Interviewer: The target is subunit IIB of a PTS lactose transporter from Acidimicrobiia: MKLIVFACEAGMGSSLMGANQLKKMVKKAKLDCTVIHAPVSQIPDNADVIVTHQSLASTAKAKLPSAAIVPFMMFFGDPAVKGVVDKLKNGQAIESQV

The starting binder is a nanobody, numbered sequentially along its chain: QVQLVESGGGLVQAEGSLRLSCLVSGDVSLDDLIGWYRQAPGKQREFVARIIGDDRIEYADSVRGRFTISKDNSKKTLYLQMGSLQPEDTAVYYCRLLFFGDYWGQGTQVTVSS

Backbone model:
Amino acid sequence: MKLIVFACEAGMGSSLMGANQLKKMVKKAKLDCTVIHAPVSQIPDNADVIVTHQSLASTAKAKLPSAAIVPFMMFFGDPAVKGVVDKLKNGQAIESQV
Amino acid sequence: QVQLVESGGGLVQAEGSLRLSCLVSGDVSLDDLIGWYRQAPGKQREFVARIIGDDRIEYADSVRGRFTISKDNSKKTLYLQMGSLQPEDTAVYYCRLLFFGDYWGQGTQVTVSS
């Protein structure tokens, strides 16, 4: 079971909306993975995939180099987020983009 | 304002049981990460158990099989059922919540006598 973290900075209300969209997509697809929202400074050390805004991507990589970092530009509707779900649906590896 | 208040600590004999509670108040949810840590005298704070999301539960090796973590999202309350307690479990137990921020309670003392 994969652990996916939608990572943010504190006080980013738009990031909660993006995280909830990702949670909804995973649930609808009935994927066996866990999605949480967390500040980038508090990412659990066992996270497999970190989905985060492009402005935080290098920080996330530095925090947990072992995780696959998937940056996005838009908090809602970004194709990078859907791409993570599609790869999980197809059993494909998610490769770090940073 | 977010507050985490632990309760249920106390003095118990070895092989005994205790149930800890952590009541969470404020405009937050328990859906991301909530758990228990502990700190024994003269030691660093250590992980005990956590719930990630709704269904991913993780335990420290030292408590696996003896402690059970659970939560009630509607009551915004986290629980730790501690069984087969040993003197080495003596510590202050802290509730921790990740929701945007990183929040800690003030702790509840658990003392296990031999």

Where do they meet?

Designer: The site spans the target's strand residues Leu3, Thr34 and Ile36 to Pro39, helix residues Leu16 and Lys23, and loops including Met1, Gly11, Met12, Gln42, Asp45 and Asn46. The binder reaches it with all three CDR loops. All structures and binding outcomes here come from computer models, and none is measured.

Interviewer: With the starting design as the incumbent, what does p.Asp32Thr/p.Leu33Gly/p.Arg50Tyr do?

Designer: It is predicted to bind far worse, with no reliable placement on the target. In the incumbent, CDR1's Asp32 forms a salt bridge with target Lys23, hydrogen-bonds to the His37 backbone and lies against Ile36 and His37. Binder Leu33 and Arg50 only graze the loop around target Pro44. Threonine cannot supply the salt bridge, but any of the three substitutions could be responsible.

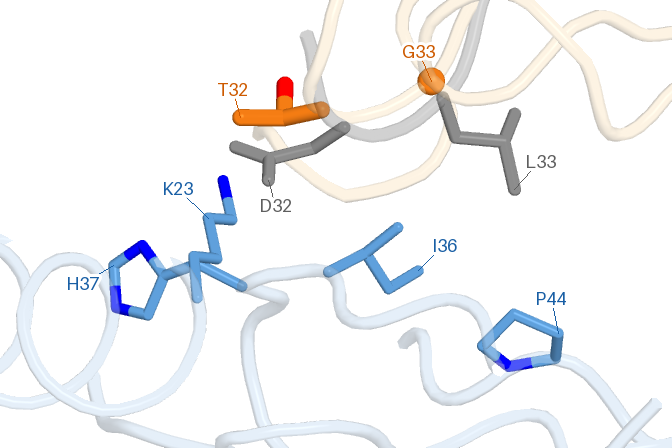
The p.Asp32Thr/p.Leu33Gly substitutions overlaid on the incumbent's pose near Lys23, Ile36, His37 and Pro44, with old side chains gray, new ones orange and target residues blue. In every panel, a dashed line is a polar contact in that particular model; a bond that most other predictions lack is treated as absent in the text.

Interviewer: What about p.Phe100Arg in CDR3?

Designer: Predicted binding is essentially unchanged, so the incumbent stays. The phenylalanine rests against target Cys8, Met12, Gly13, Leu16 and His37, whereas arginine just brushes Leu16, His37 and Pro39. Those ring contacts apparently contribute less than their extent suggests.

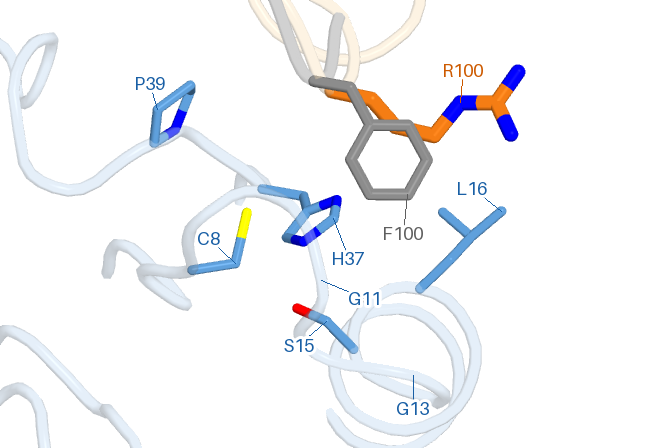
Position 100 with p.Phe100Arg, near target Cys8, Gly13, Leu16, His37 and Pro39.

Interviewer: And p.Asp32Met/p.Ile52Met/p.Gly53Glu?

Designer: The predicted effect is strongly negative, and no convincing complex emerges. Methionine removes the charge that binder Asp32 offers target Lys23. In CDR2, Ile52 loses the branched shape that sits against target Leu3 and Ile36, while Gly53 gains a charged side chain beside Thr34 and Ile36. These effects cannot be separated.

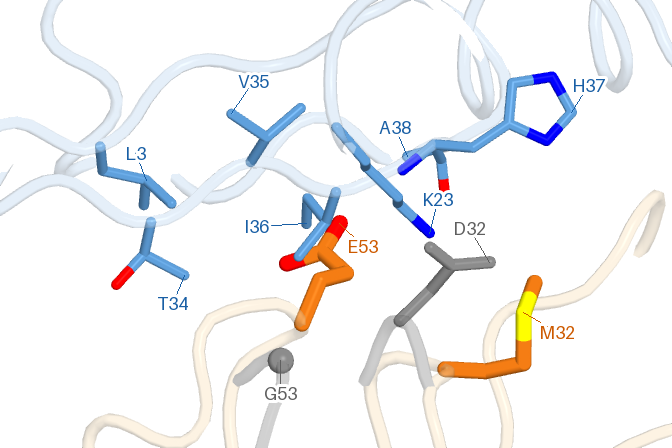
An overlay of p.Asp32Met/p.Gly53Glu on the incumbent's pose, with target Leu3, Lys23, Thr34, Ile36 and His37.

Interviewer: How does p.Leu98Ile fare?

Designer: It is predicted to bind about as well as the incumbent, and is not kept. This CDR3 leucine leans on target Gln42. Isoleucine preserves that contact and adds Ala38, so either branching pattern seems to fit.

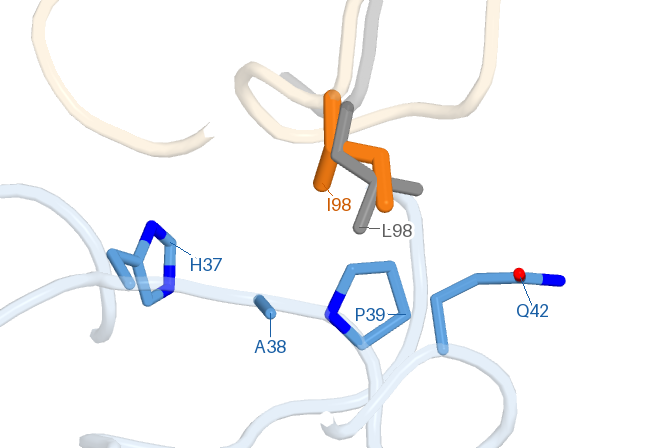
The p.Leu98Ile substitution beside target Ala38, Pro39 and Gln42.

Interviewer: What happens with p.Glu58Ala?

Designer: Predicted binding is sharply reduced. Glu58 in CDR2 hydrogen-bonds to target Asn46, which alanine's methyl group cannot do, and the candidate has no dependable pose. Since this is a single substitution, the glutamate itself matters, plausibly through that bond.

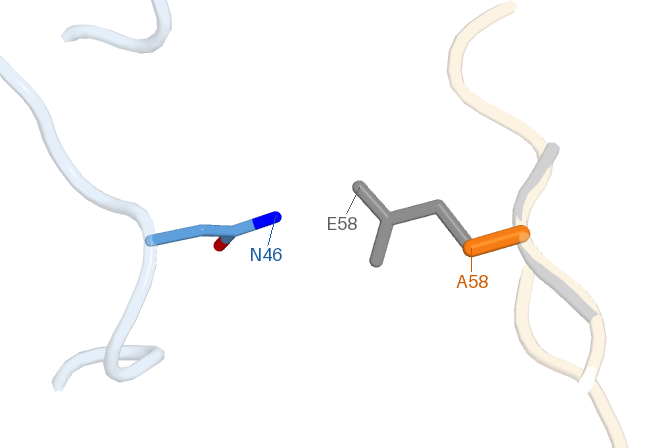
Target Asn46 with p.Glu58Ala superimposed on the incumbent's pose.

Interviewer: And nearby, p.Arg56Asn?

Designer: That is computed to be highly unfavorable. The binder's Arg56 hydrogen-bonds to the backbone of target Met1 and lies along Thr34. Asparagine can also donate hydrogen bonds, but it is uncharged and probably too short to span the gap. The placement becomes too uncertain to assign new contacts.

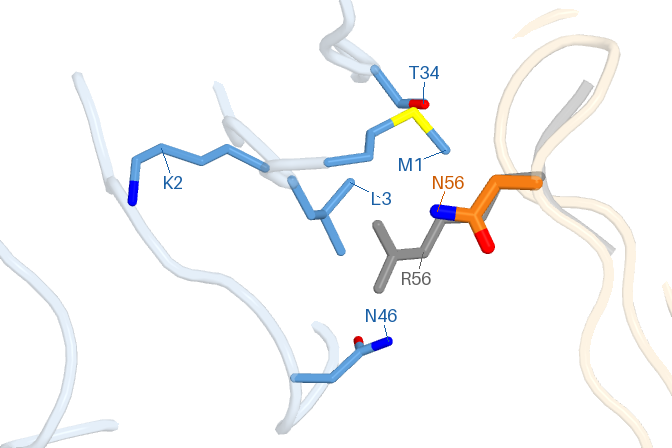
Position 56 with p.Arg56Asn, near target Met1, Leu3, Thr34 and Asn46.

Interviewer: What is the prediction for p.Arg56Tyr/p.Arg96Ser/p.Leu98Arg?

Designer: The candidate is predicted to bind much worse and has no settled pose. Besides replacing Arg56, it alters two CDR3 contacts with target Gln42: the hydrogen bond from Arg96 and the nonpolar contact from Leu98. Serine has little reach, and arginine brings charge where leucine has none. Losing Arg56 might be enough, so this says little about the other two individually.

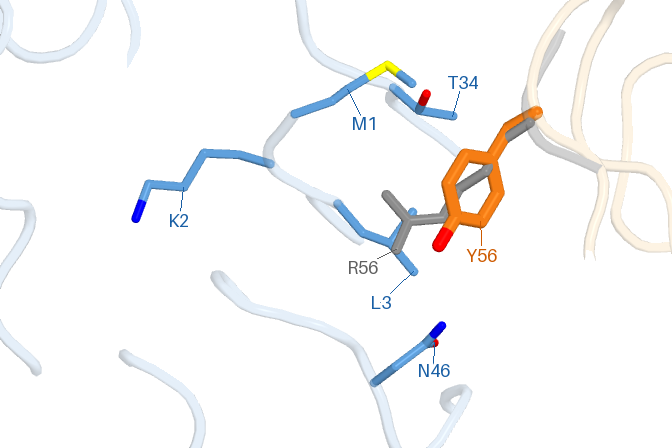
The p.Arg56Tyr substitution laid onto the incumbent's pose by target Met1, Leu3 and Thr34.

Interviewer: What does p.Phe100Val give?

Designer: Predicted binding is improved, and this becomes the incumbent. Valine gives up the ring's broad contacts and nestles against target Gly11. Glycine leaves the loop backbone exposed, and I infer that a compact aliphatic group fits there more comfortably than a bulky ring or a long, charged arginine.

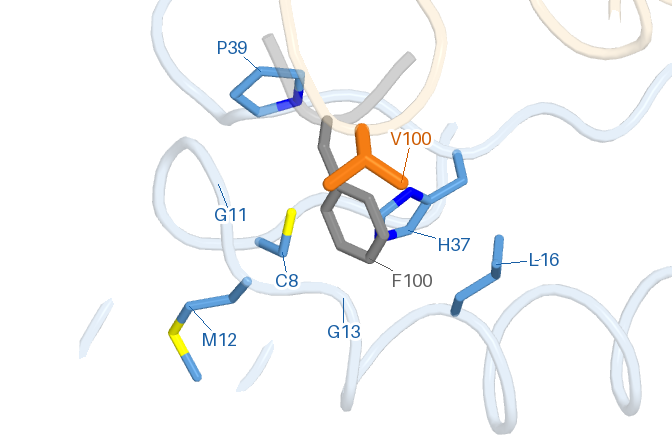
The p.Phe100Val substitution among target Cys8, Gly11, Met12, Gly13, Leu16 and His37.

Interviewer: From there, what about p.Val100Leu?

Designer: The predicted effect is roughly neutral, so valine stays. With leucine, the contact with target Gly11 becomes a hydrogen bond between the two backbones. Both aliphatic residues engage that glycine, which may matter more than their exact size.

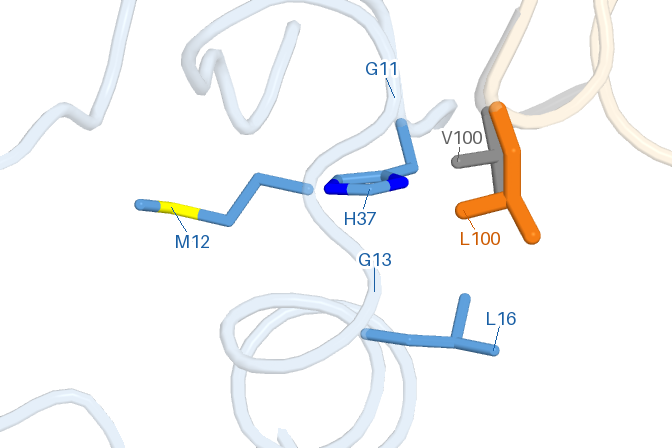
Position 100 with p.Val100Leu, beside target Gly11, Met12 and Gly13.

Interviewer: How about p.Asp32Tyr/p.Arg56Tyr/p.Asp102Phe?

Designer: It is computed to be very unfavorable, with no trustworthy binding arrangement. Aromatic rings replace three charged binder residues: Asp32, paired with target Lys23; Arg56, now resting on Thr34; and CDR3's Asp102, now only skimming Gln42. Lost charge and added bulk are both plausible causes, and neither can be traced to one position.

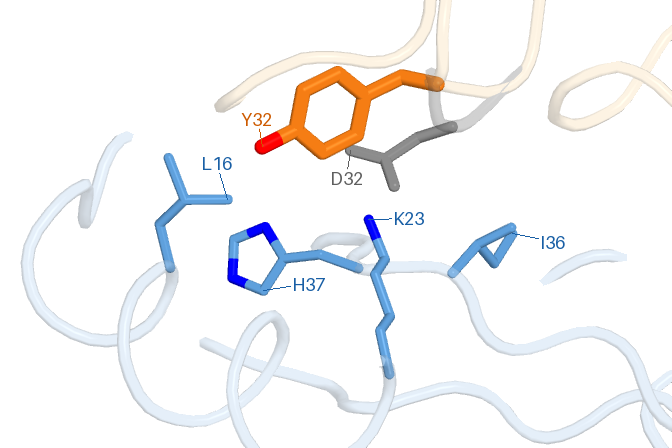
An overlay of p.Asp32Tyr on the incumbent's pose, with target Leu16, Lys23, Ile36 and His37.

Interviewer: And p.Ile52Met/p.Leu98Ile/p.Asp102Trp?

Designer: Predicted binding drops steeply, leaving no clear pose. Binder Leu98 now touches target Pro39 and Gln42, and isoleucine there is tolerated in the starting design. Suspicion therefore falls more on methionine disturbing the fit against target Leu3 and Ile36, or tryptophan crowding Gln42, though neither is isolated.

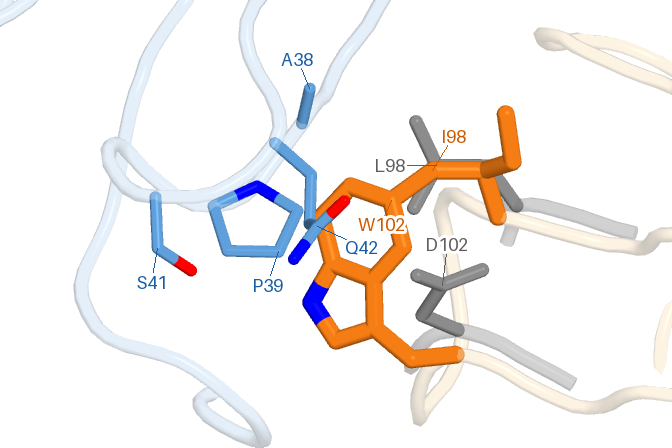
The p.Leu98Ile/p.Asp102Trp substitutions superimposed on the incumbent's pose near target Ala38, Pro39, Ser41 and Gln42.

Interviewer: What comes of p.Asp32Val/p.Gly53Thr/p.Asp102Thr?

Designer: The predicted effect is heavily negative, and the binder's position is unresolved. Valine can neither pair with target Lys23 nor hydrogen-bond to the His37 backbone through its side chain. The threonines add branching beside target Thr34 and Ile36, and near Gln42. Every candidate lacking Asp32 so far has poor predicted binding, but each carries other substitutions too.

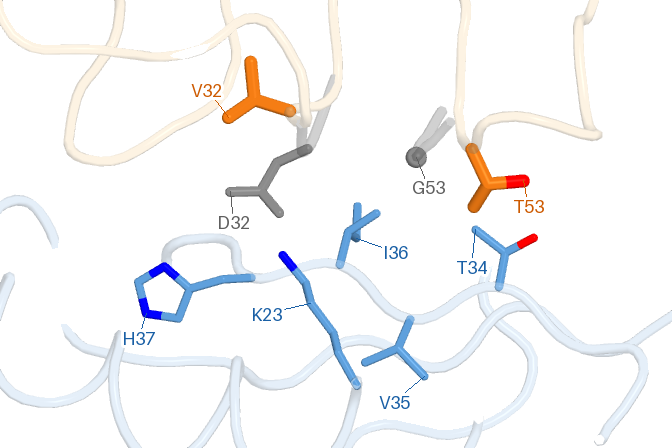
Target Lys23, Thr34, Ile36 and His37 with p.Asp32Val/p.Gly53Thr laid onto the incumbent's pose.

Interviewer: What does p.Arg50Leu do alone?

Designer: It is predicted to bind far worse, with no credible docking. Arg50 in CDR2 makes only glancing contact with target Pro44, Asp45 and Asn46, which hardly explains such a loss. Its positive charge may complement Asp45 even at a distance, something leucine cannot do.

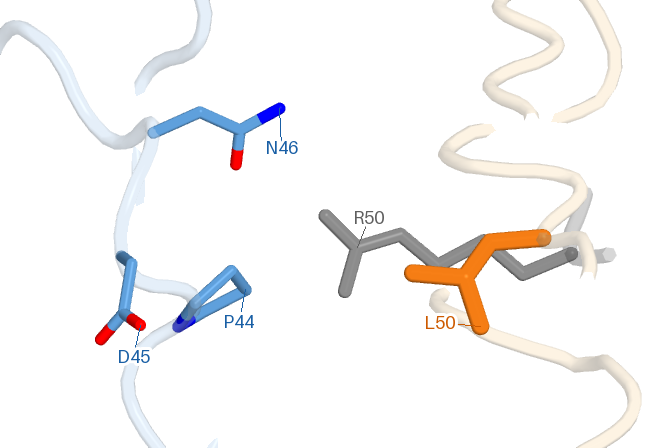
The p.Arg50Leu substitution beside target Pro44, Asp45 and Asn46.

Interviewer: And p.Gly53Gln alone?

Designer: Predicted binding is greatly reduced, and the modeled placement is unreliable. The binder's Gly53 only grazes target Thr34 and Ile36. There may be no room for a side chain against that strand, or CDR2 may need glycine's backbone flexibility. Either would fit the results for the candidates carrying glutamate or threonine here.

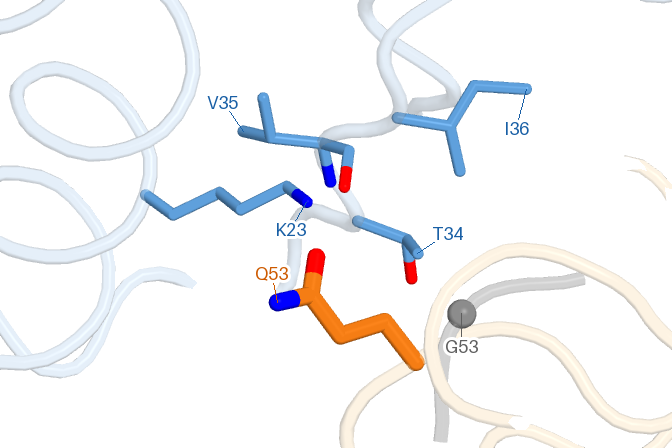
Position 53 with p.Gly53Gln, near target Lys23, Thr34, Val35 and Ile36.

Interviewer: How does p.Asp102Asn compare?

Designer: It is computed to be favorable and takes over as the incumbent. Where aspartate only skims target Gln42, asparagine sits against it and forms a hydrogen bond. The size is nearly the same, but a neutral amide can donate as well as accept hydrogen bonds, which plausibly suits a glutamine partner.

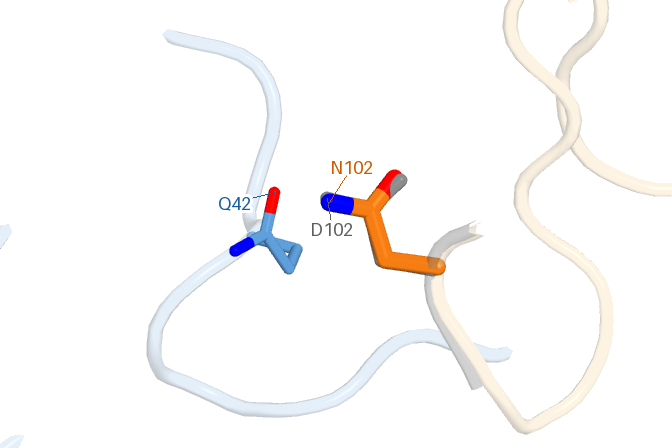
The p.Asp102Asn substitution next to target Gln42.

Interviewer: What about p.Ile34Ala/p.Phe99Tyr/p.Gly101Arg?

Designer: This candidate is predicted to bind better, and all three substitutions carry forward. None of the original residues, at 34 in CDR1 or 99 and 101 in CDR3, touches the target consistently. Afterward, only Tyr99 brushes target Leu16, and a hydrogen bond the incumbent makes from binder Arg50 to target Asn46 disappears. The contacts don't explain the gain. Loop shape might, but no single substitution can take the credit.

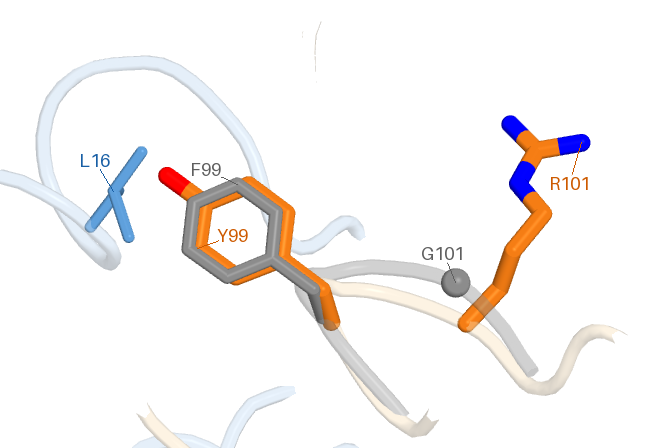
The p.Phe99Tyr/p.Gly101Arg substitutions with target Leu16.

Interviewer: And p.Leu30Phe?

Designer: Predicted binding stays about level, so the incumbent remains. Neither side chain at this CDR1 position makes lasting contact with the target. Elsewhere, binder Arg50 regains its hydrogen bond to target Asn46 while Arg56 loses a contact with Leu3, with no evident net benefit.

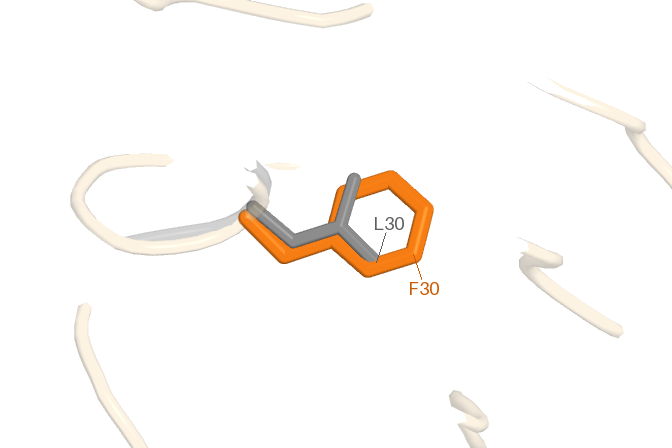
The binder's p.Leu30Phe substitution, with no target residue close enough to be drawn.

Interviewer: Which design comes out best overall?

Designer: The one carrying p.Ile34Ala/p.Phe99Tyr/p.Phe100Val/p.Gly101Arg/p.Asp102Asn. It is predicted to bind far better than the start, and its interface is modeled with confidence.

Its sequence is: QVQLVESGGGLVQAEGSLRLSCLVSGDVSLDDLAGWYRQAPGKQREFVARIIGDDRIEYADSVRGRFTISKDNSKKTLYLQMGSLQPEDTAVYYCRLLYVRNYWGQGTQVTVSS

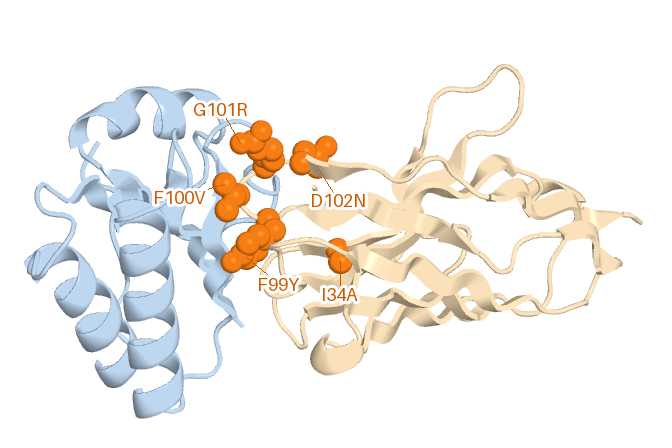
The whole final complex, with the target pale blue, the binder pale orange and side chains that differ from the start as orange spheres.

Interviewer: So what does this target want from a binder?

Designer: The predictions favor keeping the charged residues of CDR2. In the final model, binder Arg50 forms a salt bridge with target Asp45, Arg56 reaches the Met1 backbone and lies against Met1 and Leu3, and Glu58 hydrogen-bonds to Asn46. Single substitutions at each, and at Gly53, are computed to be very costly.

They also favor an acidic Asp32 facing target Lys23 and the His37 backbone, a branched hydrophobic Ile52 against Leu3 and Ile36, and a long hydrogen-bond donor, Arg96, at Gln42. That evidence is less direct, since those three only change in combinations.

CDR3 offers the clearest room for predicted gains: valine or leucine at 100 by the target's Gly11 loop, and a neutral amide at 102 against Gln42, supported by leucine or isoleucine at 98. The predictions argue against stripping charge from CDR2, adding a side chain at 53, or assuming that a lightly touching residue is dispensable.